Q: The target is an Immunity protein 63 domain-containing protein from Bacteroidota.

Target sequence: MEKFLSTKEIARKILDIVHEKLGVVSIPIEFDCPKDTSKEGTYVFSENNIYHYMFIEKGKIRFDNKYTSLFDISYIILKDVISPIAKDYEFKNRNDKQDFRRIWFSKELDLWTLFGEDFYERAKQEMDEILLNHPYIDE

Starting minibinder: MLRELIEEARKASPRRRKRYITEIIFYVLILKKISELFAELKKNPELADEFLAEFRNNKEFAEEFIAYLED

All structures and binding changes here are predictions, not measurements.

What happens when the binder's Glu60 goes to Ser?

A: Predicted affinity holds steady, and the starting design remains the current lead. Glu60 hydrogen-bonds to the target's His134, which serine only grazes, and binder Tyr68 loses contact with target Arg62. That hydrogen bond appears dispensable.

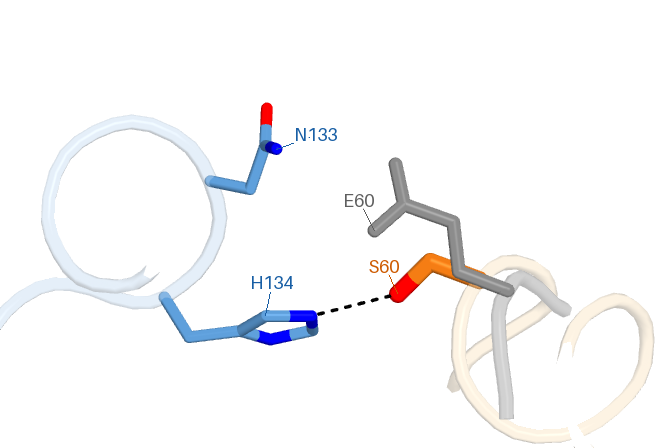
Glu60 to Ser beside target Asn133 and His134, with the old side chain gray, the new one orange and target residues blue. In every panel, a dashed line is a polar contact in that particular model; some don't hold up in repeat predictions, and the text doesn't count them.

Q: What about Arg19 to Ala with Tyr68 to His?

A: The pair is predicted to weaken binding. Arg19 hydrogen-bonds to the target backbone at Asp96 and Gln98 and forms a salt bridge with Glu139, while Tyr68 rests on target Arg62. Alanine cannot make those bonds, but the variant has no reliable pose, and either mutation could be responsible.

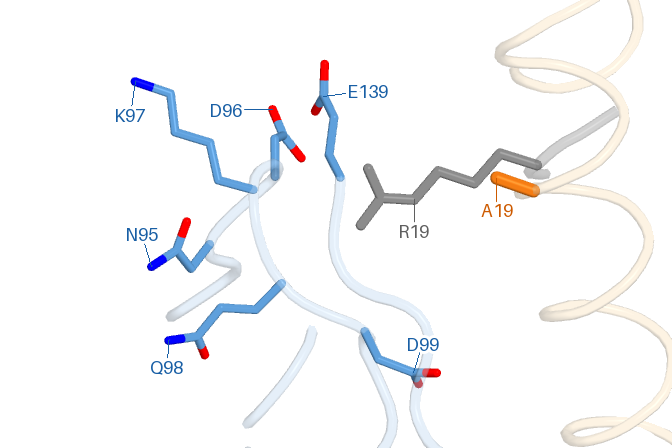
Arg19 to Ala near target Asn95 through Asp99 and Glu139.

Q: And the binder's Glu23 to Trp with Phe26 to Tyr?

A: Predicted affinity falls. On helix 2, Glu23 forms salt bridges with target Lys87 and Arg94, and Phe26 lies against target Phe100, Arg101 and His134. The new arrangement is uncertain, though replacing a paired charge with a bulky ring is a plausible cost.

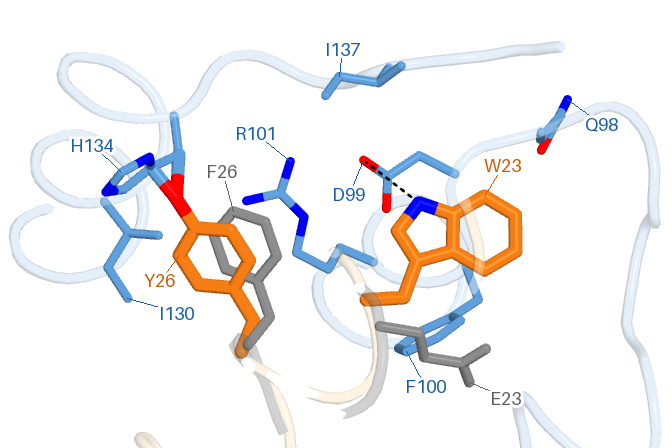
Glu23 to Trp and Phe26 to Tyr, with target residues including Phe100, Arg101 and His134.

Q: How does Arg16 to Tyr with Glu23 to Tyr fare?

A: This variant is expected to be a much weaker binder, and it cannot be placed with confidence. Neutral tyrosines would forfeit both Arg16's salt bridges to target Asp96 and Glu139 and Glu23's to target Lys87 and Arg94, which may explain the large drop.

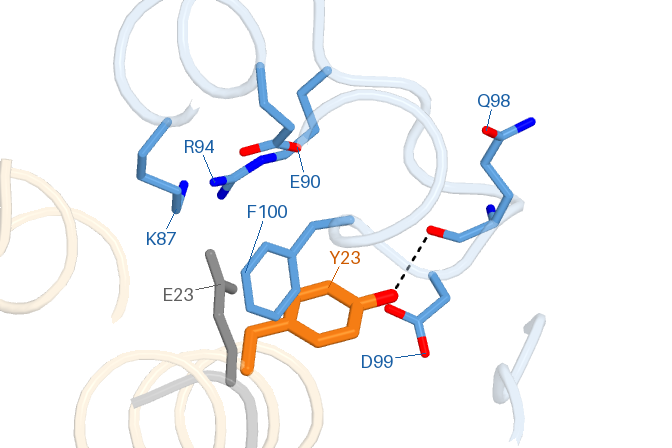
Glu23 to Tyr, with target residues including Lys87, Glu90, Arg94 and Phe100.

Q: What of Ser35 to Val and Phe61 to Met in the binder?

A: Predicted binding is about the same, so neither is kept. On helix 3, valine leans on target Glu57 where serine made a hydrogen bond. On helix 5, methionine gives up Phe61's contact with target His134, and binder Glu60 loses its bond there too. These contacts seem to be secondary.

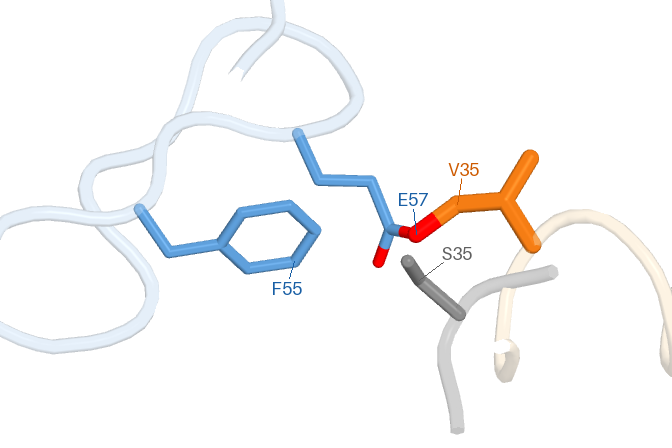
Ser35 to Val beside target Phe55 and Glu57.

Q: What does Leu5 to Lys do on the binder's first helix?

A: It leaves predicted affinity roughly level. Leucine sits against target Phe91, whereas lysine lies near the like-charged target Arg94. Other contacts shift, perhaps balancing out: binder Arg19 loses its salt bridge, for example, while Ser35 gains a hydrogen bond to target Arg62.

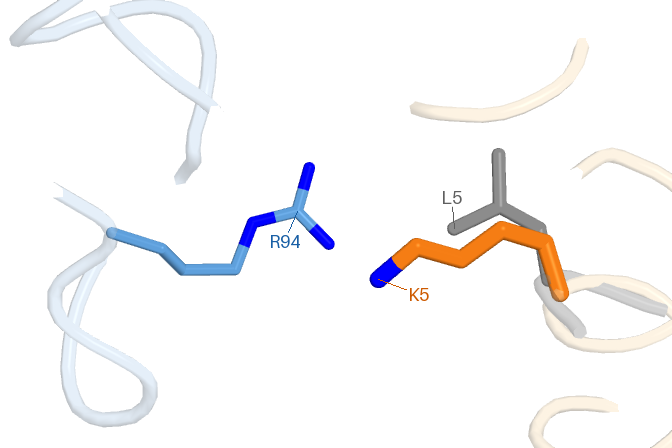
Leu5 to Lys near target Arg94, with the old binder superimposed on the new pose.

Q: And Leu5 to Ala?

A: That is predicted to weaken binding, with no dependable structure to inspect. Since lysine is tolerated, the position may need a longer side chain, whether to cover the surface near target Phe91 or to support the binder's own fold.

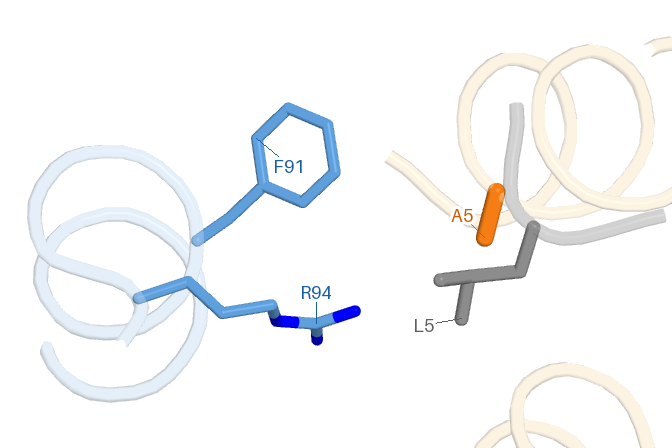
Leu5 to Ala beside target Phe91 and Arg94.

Q: What comes of Lys32 to Leu with Tyr68 to Phe?

A: A weaker binder is expected. In the current lead, loop residue Lys32 contacts target Phe63 and Tyr68 contacts target Arg62. The mutations remove a charge and a hydroxyl, but the new pose is unresolved and the old contacts do not explain the decline.

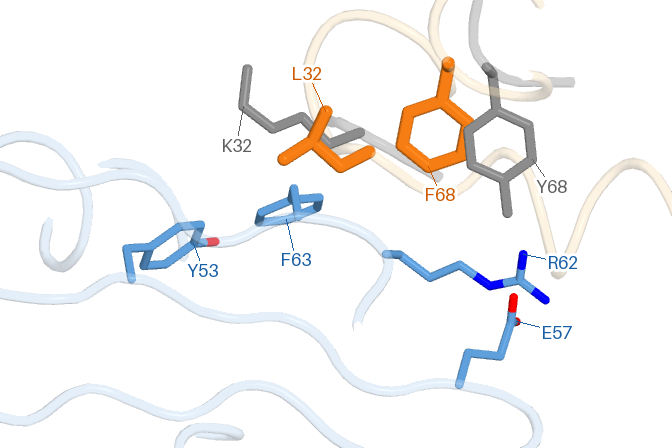
Lys32 to Leu and Tyr68 to Phe near target Tyr53, Glu57, Arg62 and Phe63.

Q: How about the binder's Arg19 to Gln with Tyr27 to Asn?

A: Predicted affinity drops, and the binder's placement is unclear. Glutamine lacks the charge that pairs Arg19 with target Glu139, and asparagine lacks the ring Tyr27 lays against target Lys87. Both variants replacing Arg19 suffer, suggesting it matters, though neither isolates it.

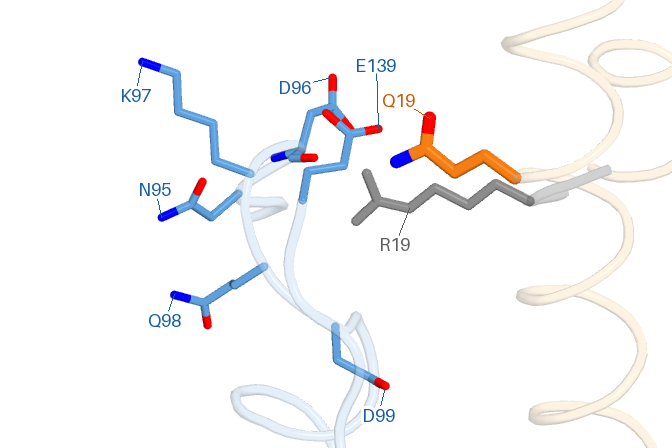
Arg19 to Gln, overlaid on the earlier pose, near target Asn95 through Asp99 and Glu139.

Q: And Tyr27 to Asp alone?

A: Binding is predicted to be essentially unchanged, so the starting design is still the current lead. Aspartate keeps the contact with target Lys87 and adds a salt bridge, which may compensate for the missing ring.

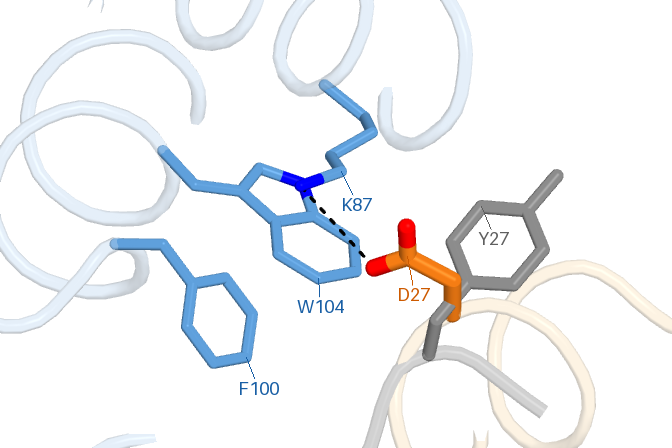
Tyr27 to Asp with target Lys87, Phe100 and Trp104.

Q: What does Leu31 to Phe do?

A: It is predicted to strengthen binding greatly, and this variant becomes the current lead. From the loop after helix 2, leucine touches target Pro84 and Trp104. Phenylalanine keeps both and reaches Ser83 and Lys87, so its broad ring probably fills the space between these target helices more fully. Nearby, binder Lys32 gains target Phe55, while binder Ile30 loses target Phe105.

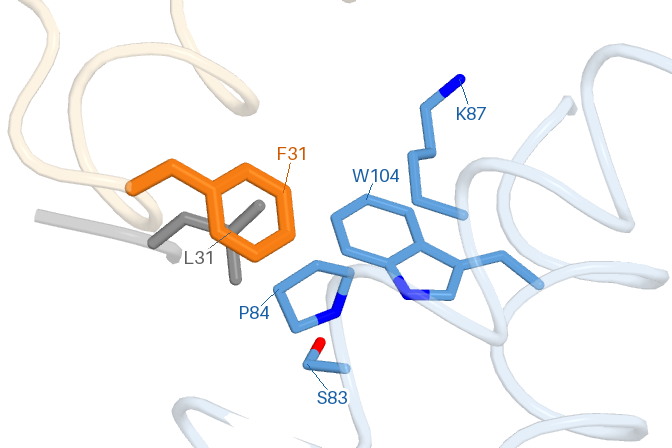
Leu31 to Phe among target Ser83, Pro84, Lys87 and Trp104.

Q: What about Glu8 to Asp with Glu23 to Ile?

A: Predicted affinity falls sharply, and no trustworthy pose emerges. In the current lead, Glu8 rests on target Phe91, which the shorter aspartate may not reach. Isoleucine cannot form Glu23's salt bridges to target Lys87 and Arg94, a likely cost shared by the earlier variants at that position.

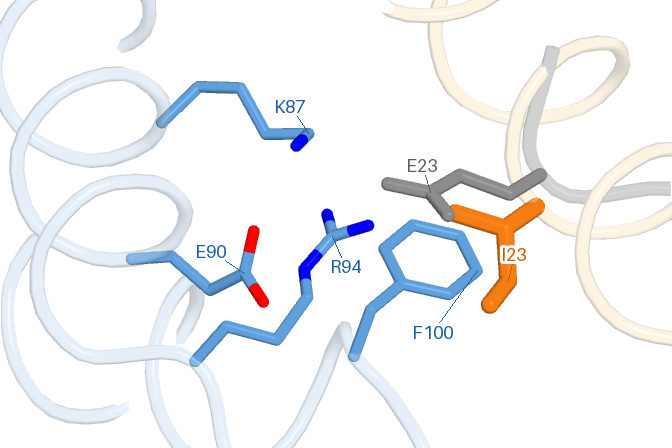
Glu23 to Ile, overlaid on the earlier pose, near target Lys87, Glu90, Arg94 and Phe100.

Q: And the binder's Glu8 to Trp with Phe31 to Tyr?

A: These are predicted to weaken binding greatly. Tryptophan adds bulk near target Phe91, and tyrosine adds a polar hydroxyl to the ring lying against target Pro84 and Trp104. Either might fit poorly, but the modelled complex is too uncertain to say which.

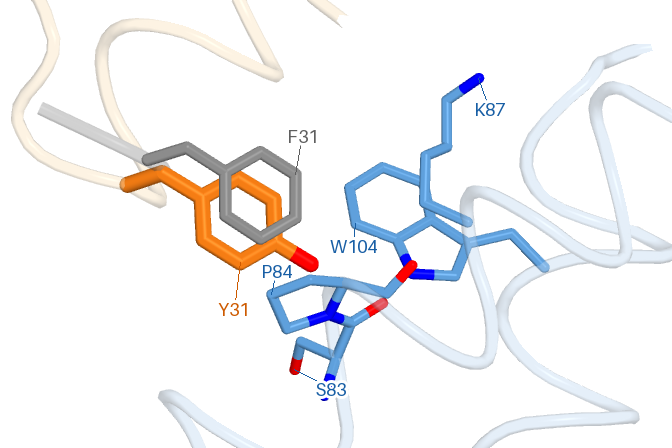
Phe31 to Tyr with target Ser83, Pro84, Lys87 and Trp104.

Q: How does Glu8 to Met with Val28 to Ala fare?

A: Predicted affinity rises, and both mutations join the current lead. Methionine keeps the contact with target Phe91, and its flexible, nonpolar chain may suit that ring better than a carboxylate. Binder position 28 has no stable target contact before or after, and Ser35 gains a hydrogen bond to target Arg62. The two mutations' contributions cannot be separated.

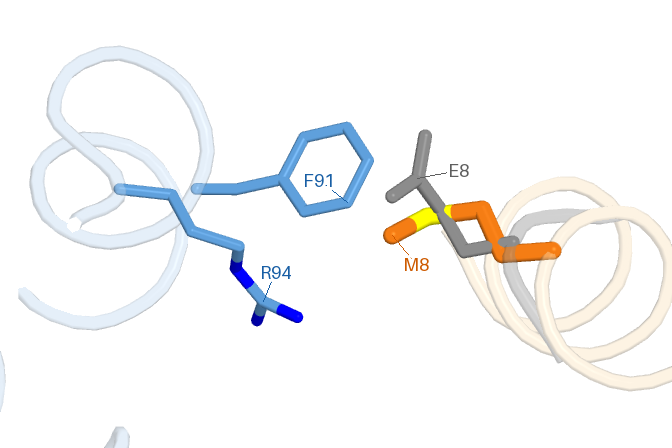
Glu8 to Met beside target Phe91 and Arg94.

Q: What of Ile30 to Ala with Lys59 to Pro?

A: This is expected to be a stronger binder, and both carry forward. Alanine still touches target Trp104, while neither lysine nor proline at 59 engages the target steadily. Binder Phe26 moves from target Trp104 to His134, which binder Phe61 also picks up, and Met8 reaches target Arg94. The benefit may come from the binder resettling, through either mutation.

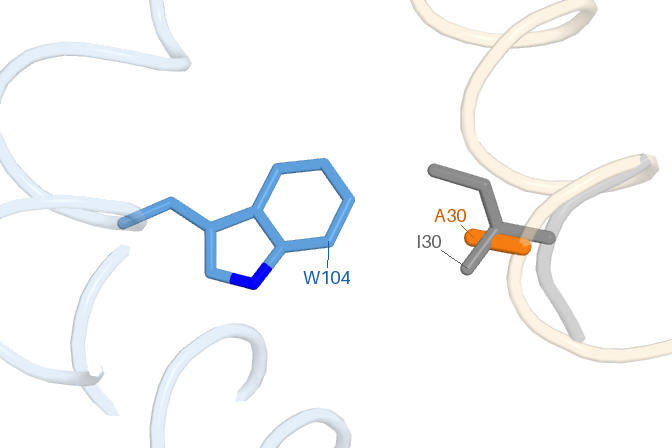
Ile30 to Ala beside target Trp104.

Q: And Met1 to Phe with Glu60 to Asp?

A: Predicted affinity falls steeply. Both positions keep their target partners: Lys87 and Phe91 for the first, a hydrogen bond to His134 for the second. However, binder Leu5, Met8 and Arg19 lose contacts with target Phe91, Arg94 and the Gln98 backbone, respectively. The new ring may displace its neighbors, although the aspartate could contribute.

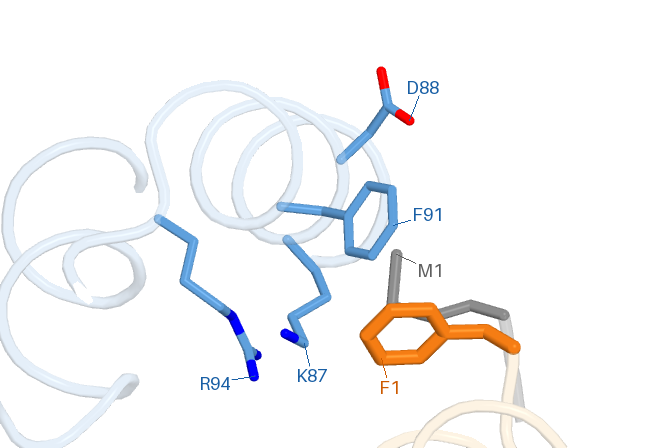
Met1 to Phe near target Lys87, Asp88, Phe91 and Arg94.

Q: What do the binder's Glu36 to Lys and Glu70 to Leu do?

A: They make little difference to predicted binding and are not kept. Position 36 has no lasting target contact either way, and leucine loses only Glu70's glancing touch on target Lys60. Binder Arg19 and Tyr20 lose hydrogen bonds to target Asp96, while Arg19 gains contact with target Glu139.

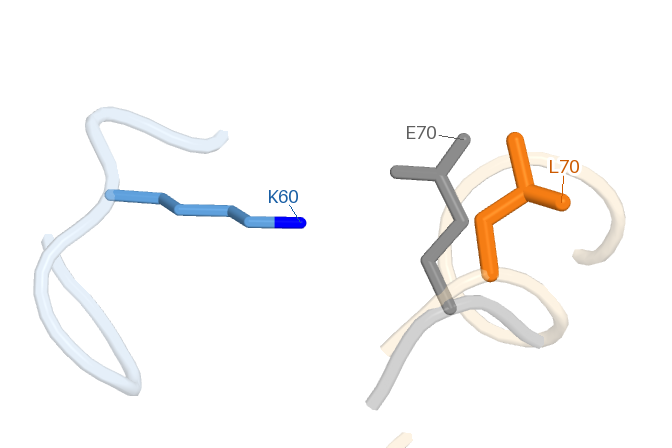
Glu70 to Leu near target Lys60.

Q: How about Tyr20 to Leu with Lys33 to Ser?

A: The pair is predicted to strengthen binding and enters the current lead. Tyr20's hydrogen bond to target Asp96 goes, leucine merely brushes target Arg94, and position 33 makes no steady contact in either form. Binder Arg19 gains a hydrogen bond to the target's Ile137 backbone and contact with Glu139. That may outweigh Met8 leaving target Arg94 and Arg16 losing its bridge to target Glu139, but neither mutation can be credited alone.

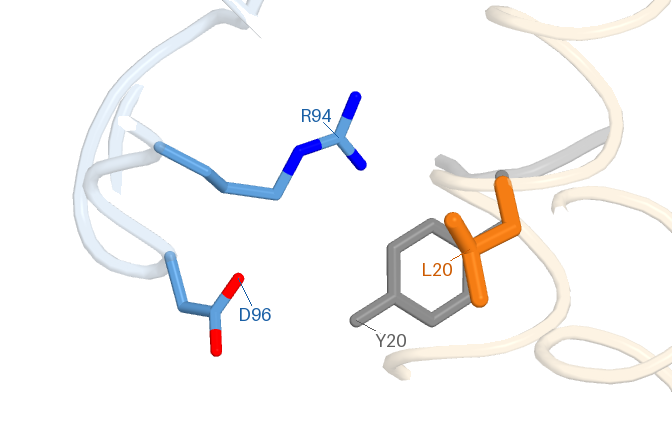
Tyr20 to Leu near target Arg94 and Asp96.

Q: And Phe26 to Gln with Glu60 to Asn?

A: A far weaker binder is expected. Glutamine keeps target Phe100 and Arg101 but loses Ile130 and His134. Asparagine drops the bond to target His134, and binder Arg19 loses its bond to target Ile137. Because serine was tolerated at 60 in the starting design, losing the Phe26 ring is the likelier cause.

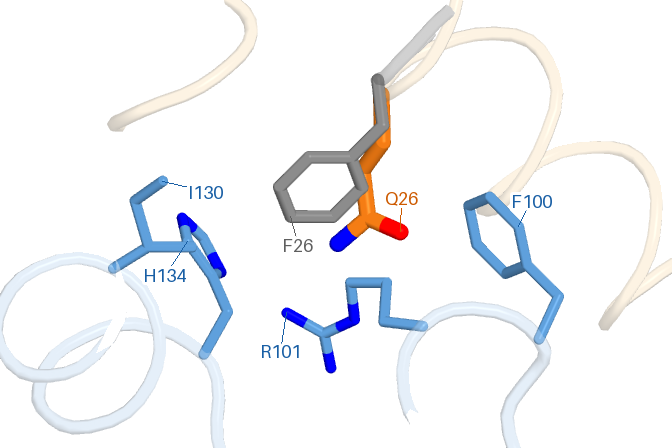
Phe26 to Gln among target Phe100, Arg101, Ile130 and His134.

Q: Which design comes out best overall?

A: The current lead, which is predicted to bind far more strongly than the start and has a confidently modelled interface. It carries Glu8 to Met, Tyr20 to Leu, Val28 to Ala, Ile30 to Ala, Leu31 to Phe, Lys33 to Ser and Lys59 to Pro.

Final sequence: MLRELIEMARKASPRRRKRLITEIIFYALAFKSISELFAELKKNPELADEFLAEFRNNPEFAEEFIAYLED

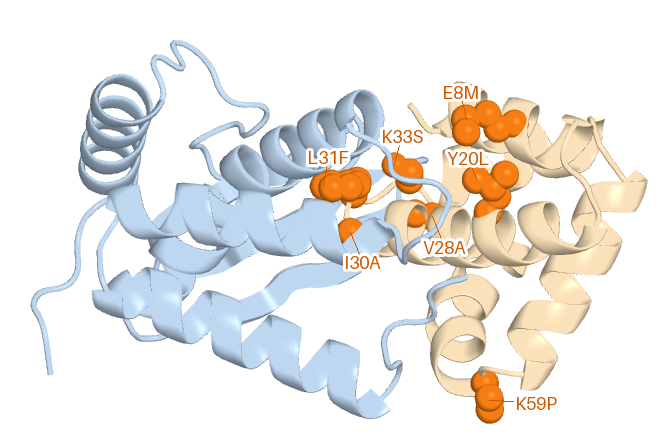
The final complex, with the target pale blue, the binder pale orange and side chains that differ from the start as orange spheres.

Q: What does this target want from a binder?

A: Most clearly, the predictions favor phenylalanine at binder position 31, against target Ser83, Pro84, Lys87 and Trp104. Paired mutations also point to Phe26 against target Phe100, Ile130 and His134, and to flexible nonpolar chains at 1 and 8 around target Phe91. Complementary charges appear valuable, with Glu23 facing target Lys87 and Arg94, and Arg16 and Arg19 facing the target's acidic loops. Binder positions 27, 30, 35, 60 and 61 tolerate some change.

The predictions disfavor alanine at 5 and, on evidence from pairs only, aromatic rings at 1 or 8, tyrosine at 26 or 31, glutamine at 26, and removing the charge at 16, 19 or 23.